The target is a bacterial histidine kinase dimerisation/phosphoacceptor domain, the part of a sensor kinase that pairs two copies and carries the phosphate-accepting histidine. The chain used here may be one domain of a longer protein.

Target sequence: MMTGISTEDPTDFMTPAEQQLQELQQQLVTLHQNLRTMRHTVNNHLAVIMAMAELSQRNPAQYARFSQMCLEKAPQITSAIAKFSEMMDAAVKLHKESENPPPA

The binder is a 74-residue minibinder, and the run begins from this design.

Starting binder sequence: MPDAIREFEEALEELAAEYRAALADDDEDPDAVSQRLVRRALAKYEEEVEEYELSEKETDVLADILVEFLEKVL

No binding has been measured here; the structures and the outcomes alike are computed. In the starting model, the binder meets the target mainly through its second and third helices. On helix 2, P30 rests on the target's H40, D31 forms a salt bridge with R39 and hydrogen bonds to H40 and N43, and S34 hydrogen-bonds to N44. Further along, V38 meets A47, L42 covers A51 and L55, Y45 also lies against L55, and E46 pairs with R58. On helix 3, D60 hydrogen-bonds to N59 and Q62, A63 touches Q62, D64 pairs with R65, L66 reaches L55, and V67 sits against M52 and R65. E71 lies near the target's E72, a meeting of like charges, and the C-terminal L74 touches N44. The site is thus a greasy strip centered on L55, flanked by polar and charged residues.

The first step combines V38E and L42F on helix 2 with E56Q and A63V on helix 3. The set is far inferior by the score, and the parent sequence stays as it was. V38 and L42 had covered A47, A51 and L55, A63 had touched Q62, and E56 had only grazed N59. The variant is not placed reliably, so its new contacts cannot be read. One plausible contributor is V38E, which brings a charge to a nonpolar patch, but four changes came together.

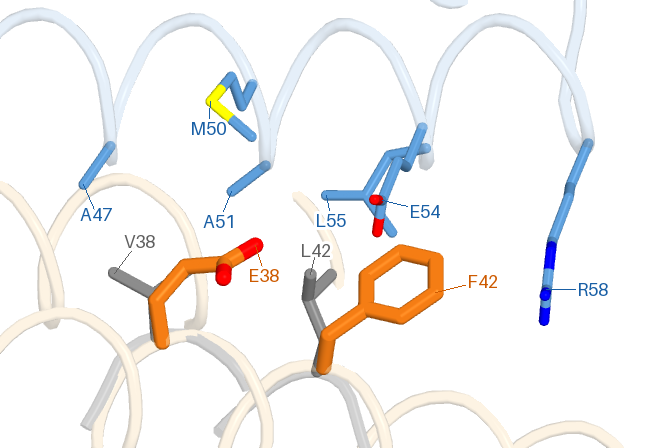
Close-up of V38E and L42F, with the old side chains in gray, the new ones in orange and the target's A47, M50, A51, E54, L55 and R58 in blue. Dashes in these pictures mark polar contacts in a single prediction; only those that persist from model to model count as bonds in the text.

The next step changes two neighbors on helix 2, S34Q and Q35V. Together they are predicted to weaken binding greatly, so neither is kept. S34 had hydrogen-bonded to the target's N44, while Q35 made only light contact with N43 and A47. The model gives no dependable placement for the variant. Valine cannot hydrogen-bond through its side chain, which may suit this partly polar stretch poorly, though the pair does not show which change matters.

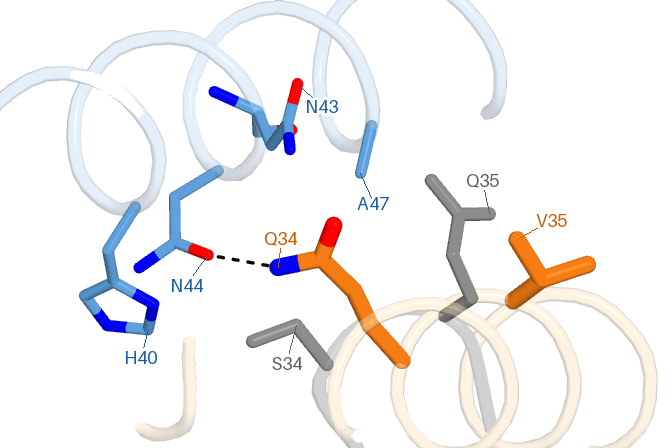
Close-up of S34Q and Q35V, with the target's H40, N43, N44 and A47.

Now L42F on helix 2 is paired with L66A on helix 3. This variant comes out behind in the prediction, though less drastically than the earlier ones, and the parent sequence is retained. F42 still covers A51 and L55, as L42 did. A66, however, has no lasting contact with the target, where L66 had lain against L55, and P30 also loses H40. The likeliest reading is that alanine is too small to reach L55, although F42 may contribute to the loss.

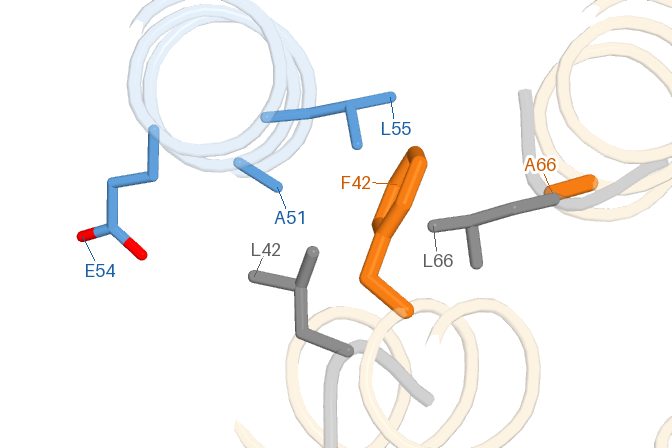
Close-up of L42F and L66A, with the target's A51, E54 and L55.

Four substitutions follow: Q35S on helix 2, and T59Y, V67Q and L70F on helix 3. The calculation strongly disfavors the set, and it is dropped. Of the four original residues, only V67 had a firm contact, against M52 and R65; Q35, T59 and L70 were peripheral, lightly touching N43 and A47, N59, and V48 and A51 respectively. The variant's pose is too uncertain to show what replaced them. V67Q puts a polar group beside M52, a possible cost that this combination cannot isolate.

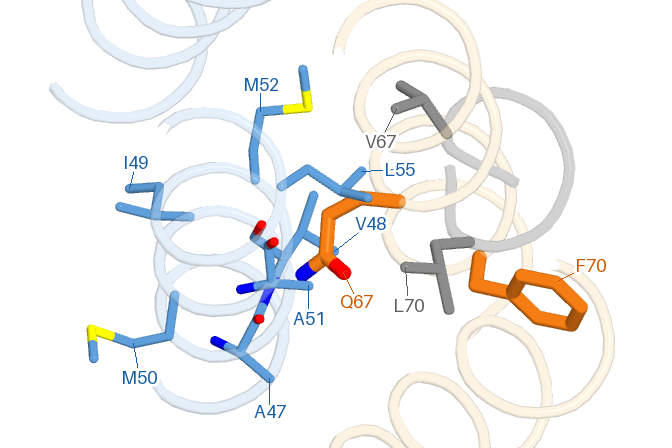
Close-up of V67Q and L70F, the variant laid onto the earlier design's pose, with the target's A47, V48, I49, M50, A51, M52 and L55.

The following step makes D64S and V67I, one turn apart on helix 3. The pair is predicted to strengthen binding, and both substitutions are carried forward. S64 exchanges the aspartate's salt bridge with R65 for a hydrogen bond to the same arginine. I67 keeps M52 and adds A51 and L55. The larger aliphatic side chain probably covers more of the greasy strip, and that may outweigh the lost charge pair, but the two effects are not separated.

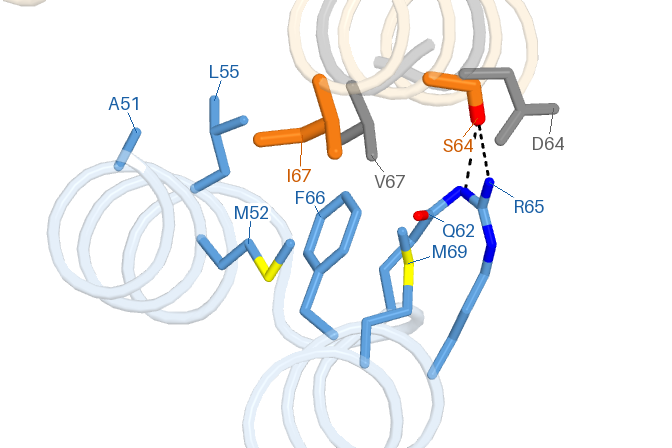
Close-up of D64S and V67I, with the target's A51, M52, L55, Q62, R65, F66 and M69.

On this new parent sequence, V38F on helix 2 is combined with E56L, D60L and S64T on helix 3. The complex is predicted to be strongly destabilized, and the parent stands. D60 had hydrogen-bonded to Q62 and S64 to R65, while V38 and E56 made only slight contacts, with A47 and A51 and with A61. No trustworthy pose shows the new arrangement. Leucine at 60 cannot replace the aspartate's hydrogen bond, which may be part of the problem.

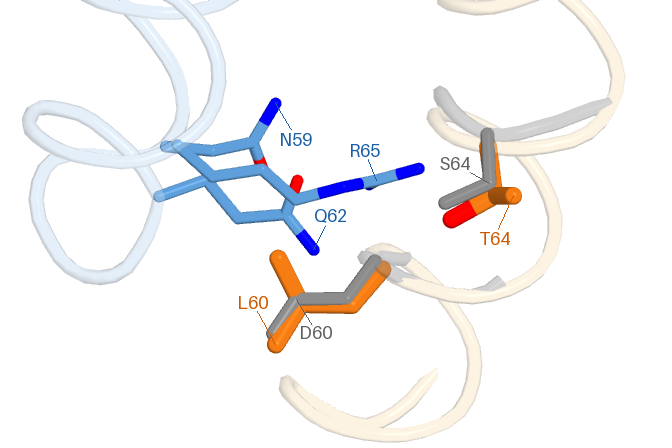
Close-up of D60L and S64T, the variant laid onto the earlier design's pose, with the target's N59, Q62 and R65.

Helix 2 is altered next, with Q35V and Y45N. By the score, this variant is far inferior, and the parent sequence does not change. Y45 had both covered L55 and hydrogen-bonded to N59; Q35 had merely brushed A47. The variant's position on the target is unreliable. Asparagine is smaller than tyrosine and lacks its aromatic ring, so poorer cover of L55 is a reasonable suspicion, with Q35V a possible second cause.

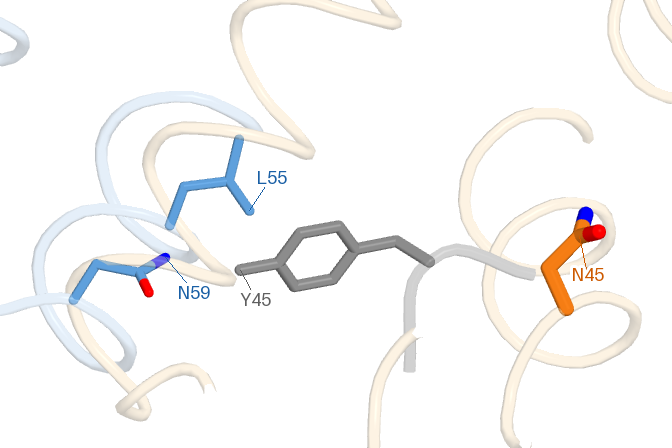
Close-up of Y45N, the variant laid onto the earlier design's pose, with the target's L55 and N59.

The next step trims two leucines, L42A on helix 2 and L66G on helix 3. Binding is predicted to weaken severely, and both leucines stay. Each had rested against the target's L55, from a different helix. The model cannot settle the trimmed variant confidently. Since alanine and glycine offer far less nonpolar surface, the likely trouble is that L55 is left poorly covered from both sides.

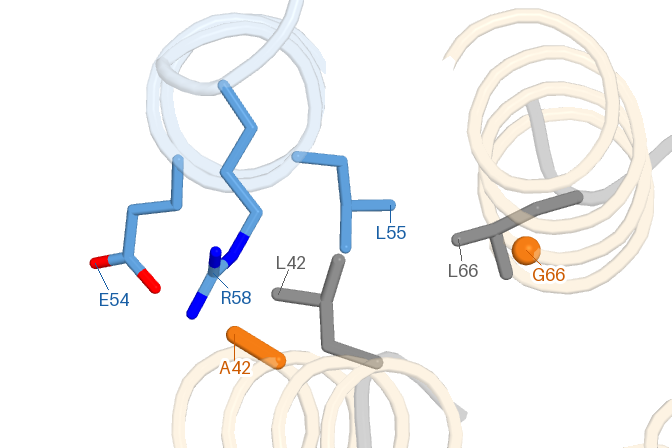
Close-up of L42A and L66G, with the target's E54, L55 and R58.

Four mostly conservative changes come next: E46D on helix 2, with E56Q, T59S and E68D on helix 3. This set is favored by the calculation, and all four enter the parent sequence. D46 keeps the salt bridge with R58, and D68 gains one with R65, where E68 had no steady partner. Q56 and S59 still make only light contacts. Elsewhere, Y45 now touches R58 and L74 reaches V48. The extra charge pair at R65 is a plausible source of the gain, though no single change can claim it.

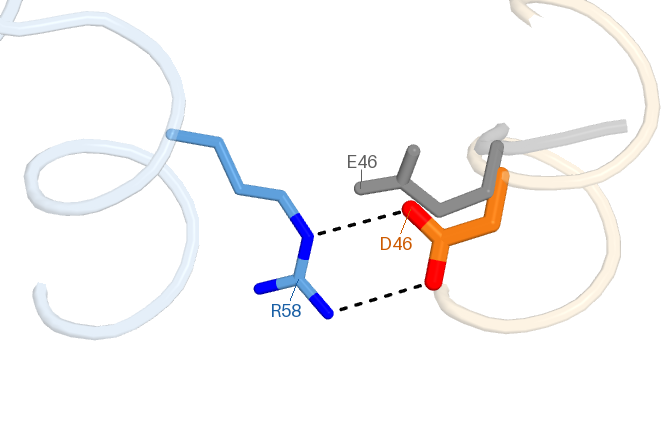
Close-up of E46D, with the target's R58.

Then L42V on helix 2 is joined by A63L, I67Q and L70A on helix 3. The prediction puts this set far behind, and the parent sequence holds. Here the contacts can be read. V42 keeps L55 but loses A51. Q67 hydrogen-bonds to R65 and touches M52 and M69, but gives up A51 and L55. L66 shifts from L55 to M52, and the salt bridge between D68 and R65 disappears. L63 keeps the alanine's contacts with L55 and Q62, and A70 lies against V48. Weaker nonpolar cover of L55 probably contributes.

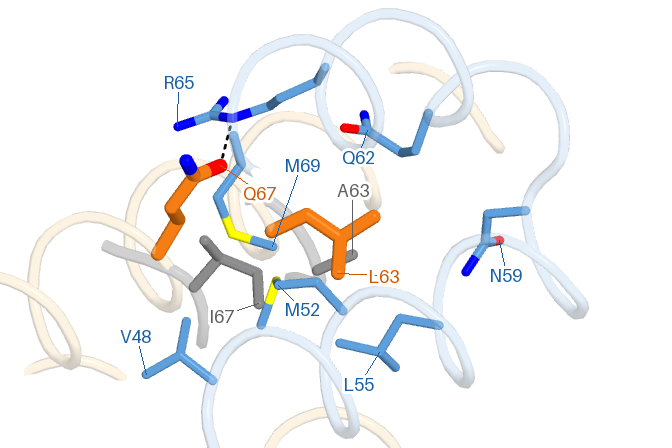
Close-up of A63L and I67Q, with the target's V48, M52, L55, N59, Q62, R65 and M69.

Two acids are neutralized in the next step, D46T on helix 2 and E71Q on helix 3. The score barely moves, and the parent sequence is kept. T46 hydrogen-bonds to R58 in place of the salt bridge. Q71 hydrogen-bonds to R65, whereas E71 had paired with R65 and K73 while lying close to the like-charged E72. Q56 also gains a hydrogen bond to N59. Losing favorable charge pairs while easing a repulsion may roughly cancel out.

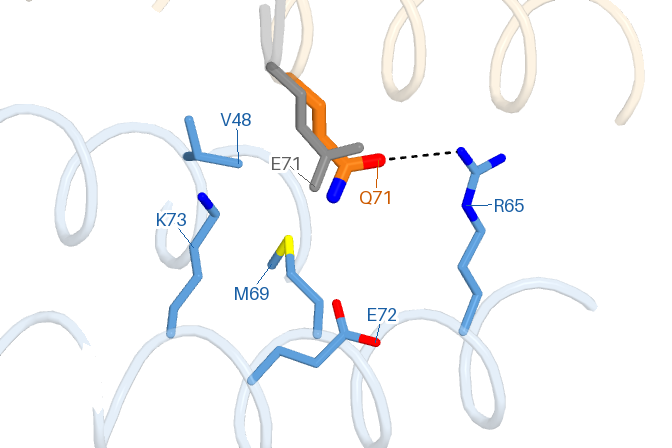
Close-up of E71Q, with the target's V48, R65, M69, E72 and K73.

L42M on helix 2 and D60N on helix 3 are tried together. The pair comes out ahead in the prediction, and both are adopted. M42 still lies against L55 but gives up A51. N60 now rests on N59, where D60 had only light contacts with N59, A61 and Q62. Methionine preserves the nonpolar character at 42, and asparagine stays polar while shedding a charge. The contacts do not clearly explain the gain, nor say which substitution supplies it.

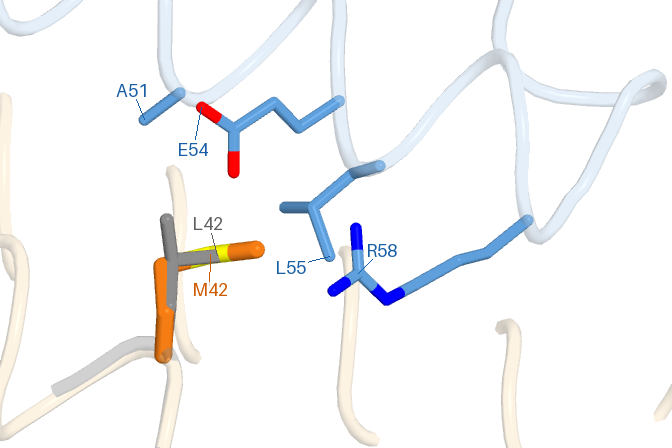
Close-up of L42M, with the target's A51, E54, L55 and R58.

Next, S59E and A63K bring two charged side chains to helix 3. The variant is strongly disfavored by the calculation, so the parent sequence remains. E59 finds no lasting contact, while K63 still touches L55, as A63 did. M42 gains E54 and N60 a hydrogen bond to N59, but S64 loses its hydrogen bond to Q62. A likely cost is placing lysine's charge beside the nonpolar L55, although S59E could share the blame.

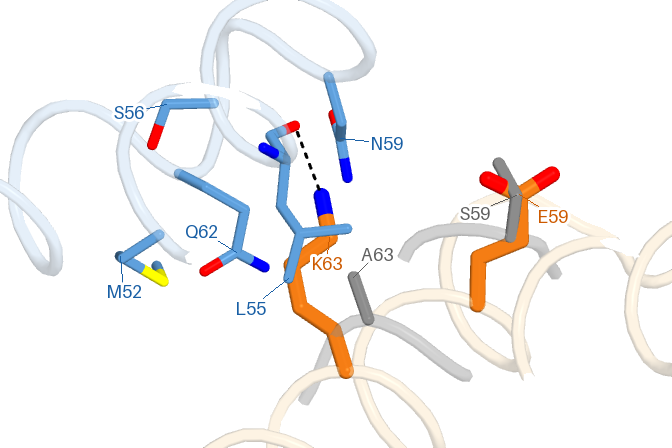
Close-up of S59E and A63K, with the target's M52, L55, S56, N59 and Q62.

Larger side chains arrive together in N60R, A63R and L66W on helix 3 and L74F at the C-terminal end. Together they are predicted to destabilize the complex strongly, and none is retained. The originals had fitted against N59 (N60), L55 (A63 and L66), and N44 and V48 (L74). No reliable placement emerges for the variant. Crowding is a fair guess, because all four replacements are bulkier, but the set does not reveal where it begins.

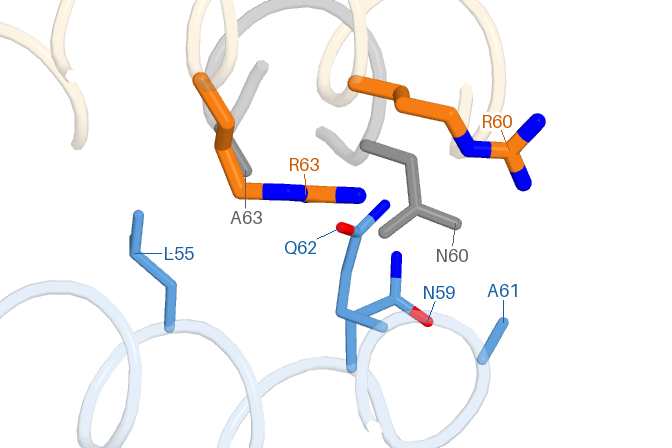
Close-up of N60R and A63R, with the target's L55, N59, A61 and Q62.

The next set is P30M and Y45K on helix 2 with Q56S and L70M on helix 3. It is far inferior by the score, and the parent sequence is unchanged. M30 keeps H40, and K45 keeps L55 but loses tyrosine's hydrogen bond to N59. S56 loses two hydrogen bonds that Q56 had made, to N59 and to the backbone of R58. M70 gains A51, but D31 loses H40 and A63 loses L55. The loss of polar links around N59 and R58 is a sensible partial explanation.

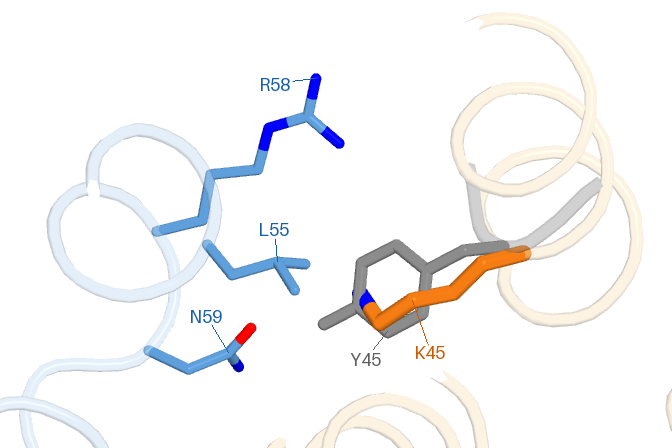
Close-up of Y45K, with the target's L55, N59 and R58.

Helix 3 then receives A63Y and E71K. Despite some attractive new contacts, the pair is predicted to weaken binding greatly, and it is set aside. Y63 spreads over M52, L55, Q62 and R65 and hydrogen-bonds to S56. K71 forms a salt bridge with E72, replacing E71's like-charge approach and its contact with M69. Meanwhile S64 loses Q62 and I67 loses L55. Tyrosine's bulk may disturb its neighbors, but the contacts alone do not account for so large a drop.

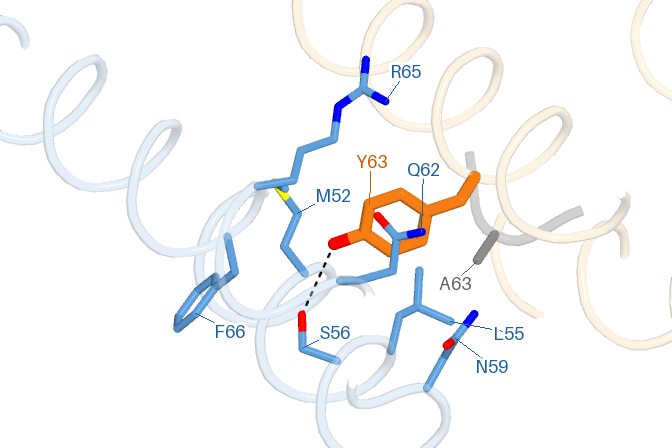
Close-up of A63Y, with the target's M52, L55, S56, N59, Q62, R65 and F66.

E71K returns, this time with D46N on helix 2. The variant is inferior by the score, though not drastically so, and the parent sequence stands. N46 hydrogen-bonds to R58 where D46 had a salt bridge. K71 again pairs with E72, but now also lies near the like-charged R65, and E71's contact with M69 is gone. Losing the charge pair at R58 and adding a repulsion at R65 are both plausible costs.

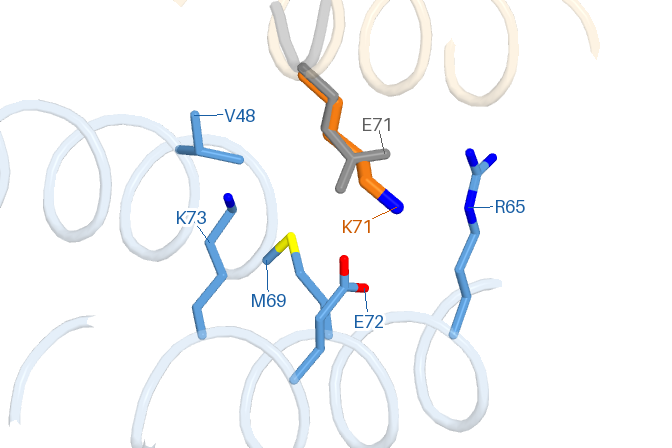
Close-up of E71K, with the target's V48, R65, M69, E72 and K73.

The best design overall is therefore the parent sequence that emerged from L42M + D60N. It differs from the start by L42M, E46D, E56Q, T59S, D60N, D64S, V67I and E68D, and is predicted to bind far better than the starting design.

Best binder sequence: MPDAIREFEEALEELAAEYRAALADDDEDPDAVSQRLVRRAMAKYDEEVEEYELSQKESNVLASILIDFLEKVL

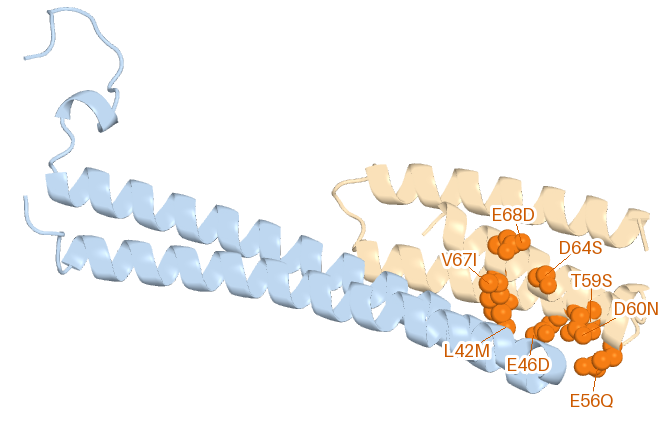
The whole final complex, with the target in pale blue, the binder in pale orange and the side chains that differ from the start as orange spheres.

What the predictions favor for this target is a nonpolar core with well-matched polar edges. The core faces the target's L55, with A51 and M52 beside it. Binder position 42 wants a flexible aliphatic side chain: methionine sits in the best design, while sets with phenylalanine, alanine or valine all fall behind. Position 66 is best left as leucine, since alanine, glycine and tryptophan all appear in losing sets. Position 67 favors isoleucine, and both sets with glutamine fare badly. Position 63 seems to want the small alanine: valine, leucine, lysine, arginine and tyrosine each appear in a heavily penalized set. Y45, which covers L55 and hydrogen-bonds to N59, is also worth keeping over asparagine or lysine.

Around that core, the target's arginines reward acidic or hydrogen-bonding partners. Aspartate at 46 serves R58 and aspartate at 68 serves R65; threonine at 46 costs little alongside E71Q, while asparagine there belongs to a losing pair. Near N59 and R58, glutamine at 56 and asparagine at 60 are the favored polar choices, and serine suits 64, by Q62. At the far end, D31 and S34 serve R39, H40, N43 and N44; D31 was never varied, and S34 was changed only once, in a losing pair. What to avoid is charge against L55, small residues where leucine covers it, bulk at 63, and lysine at 71, which loses in both sets despite pairing with E72. Because every set mixed substitutions, these are leanings for single positions, not isolated effects.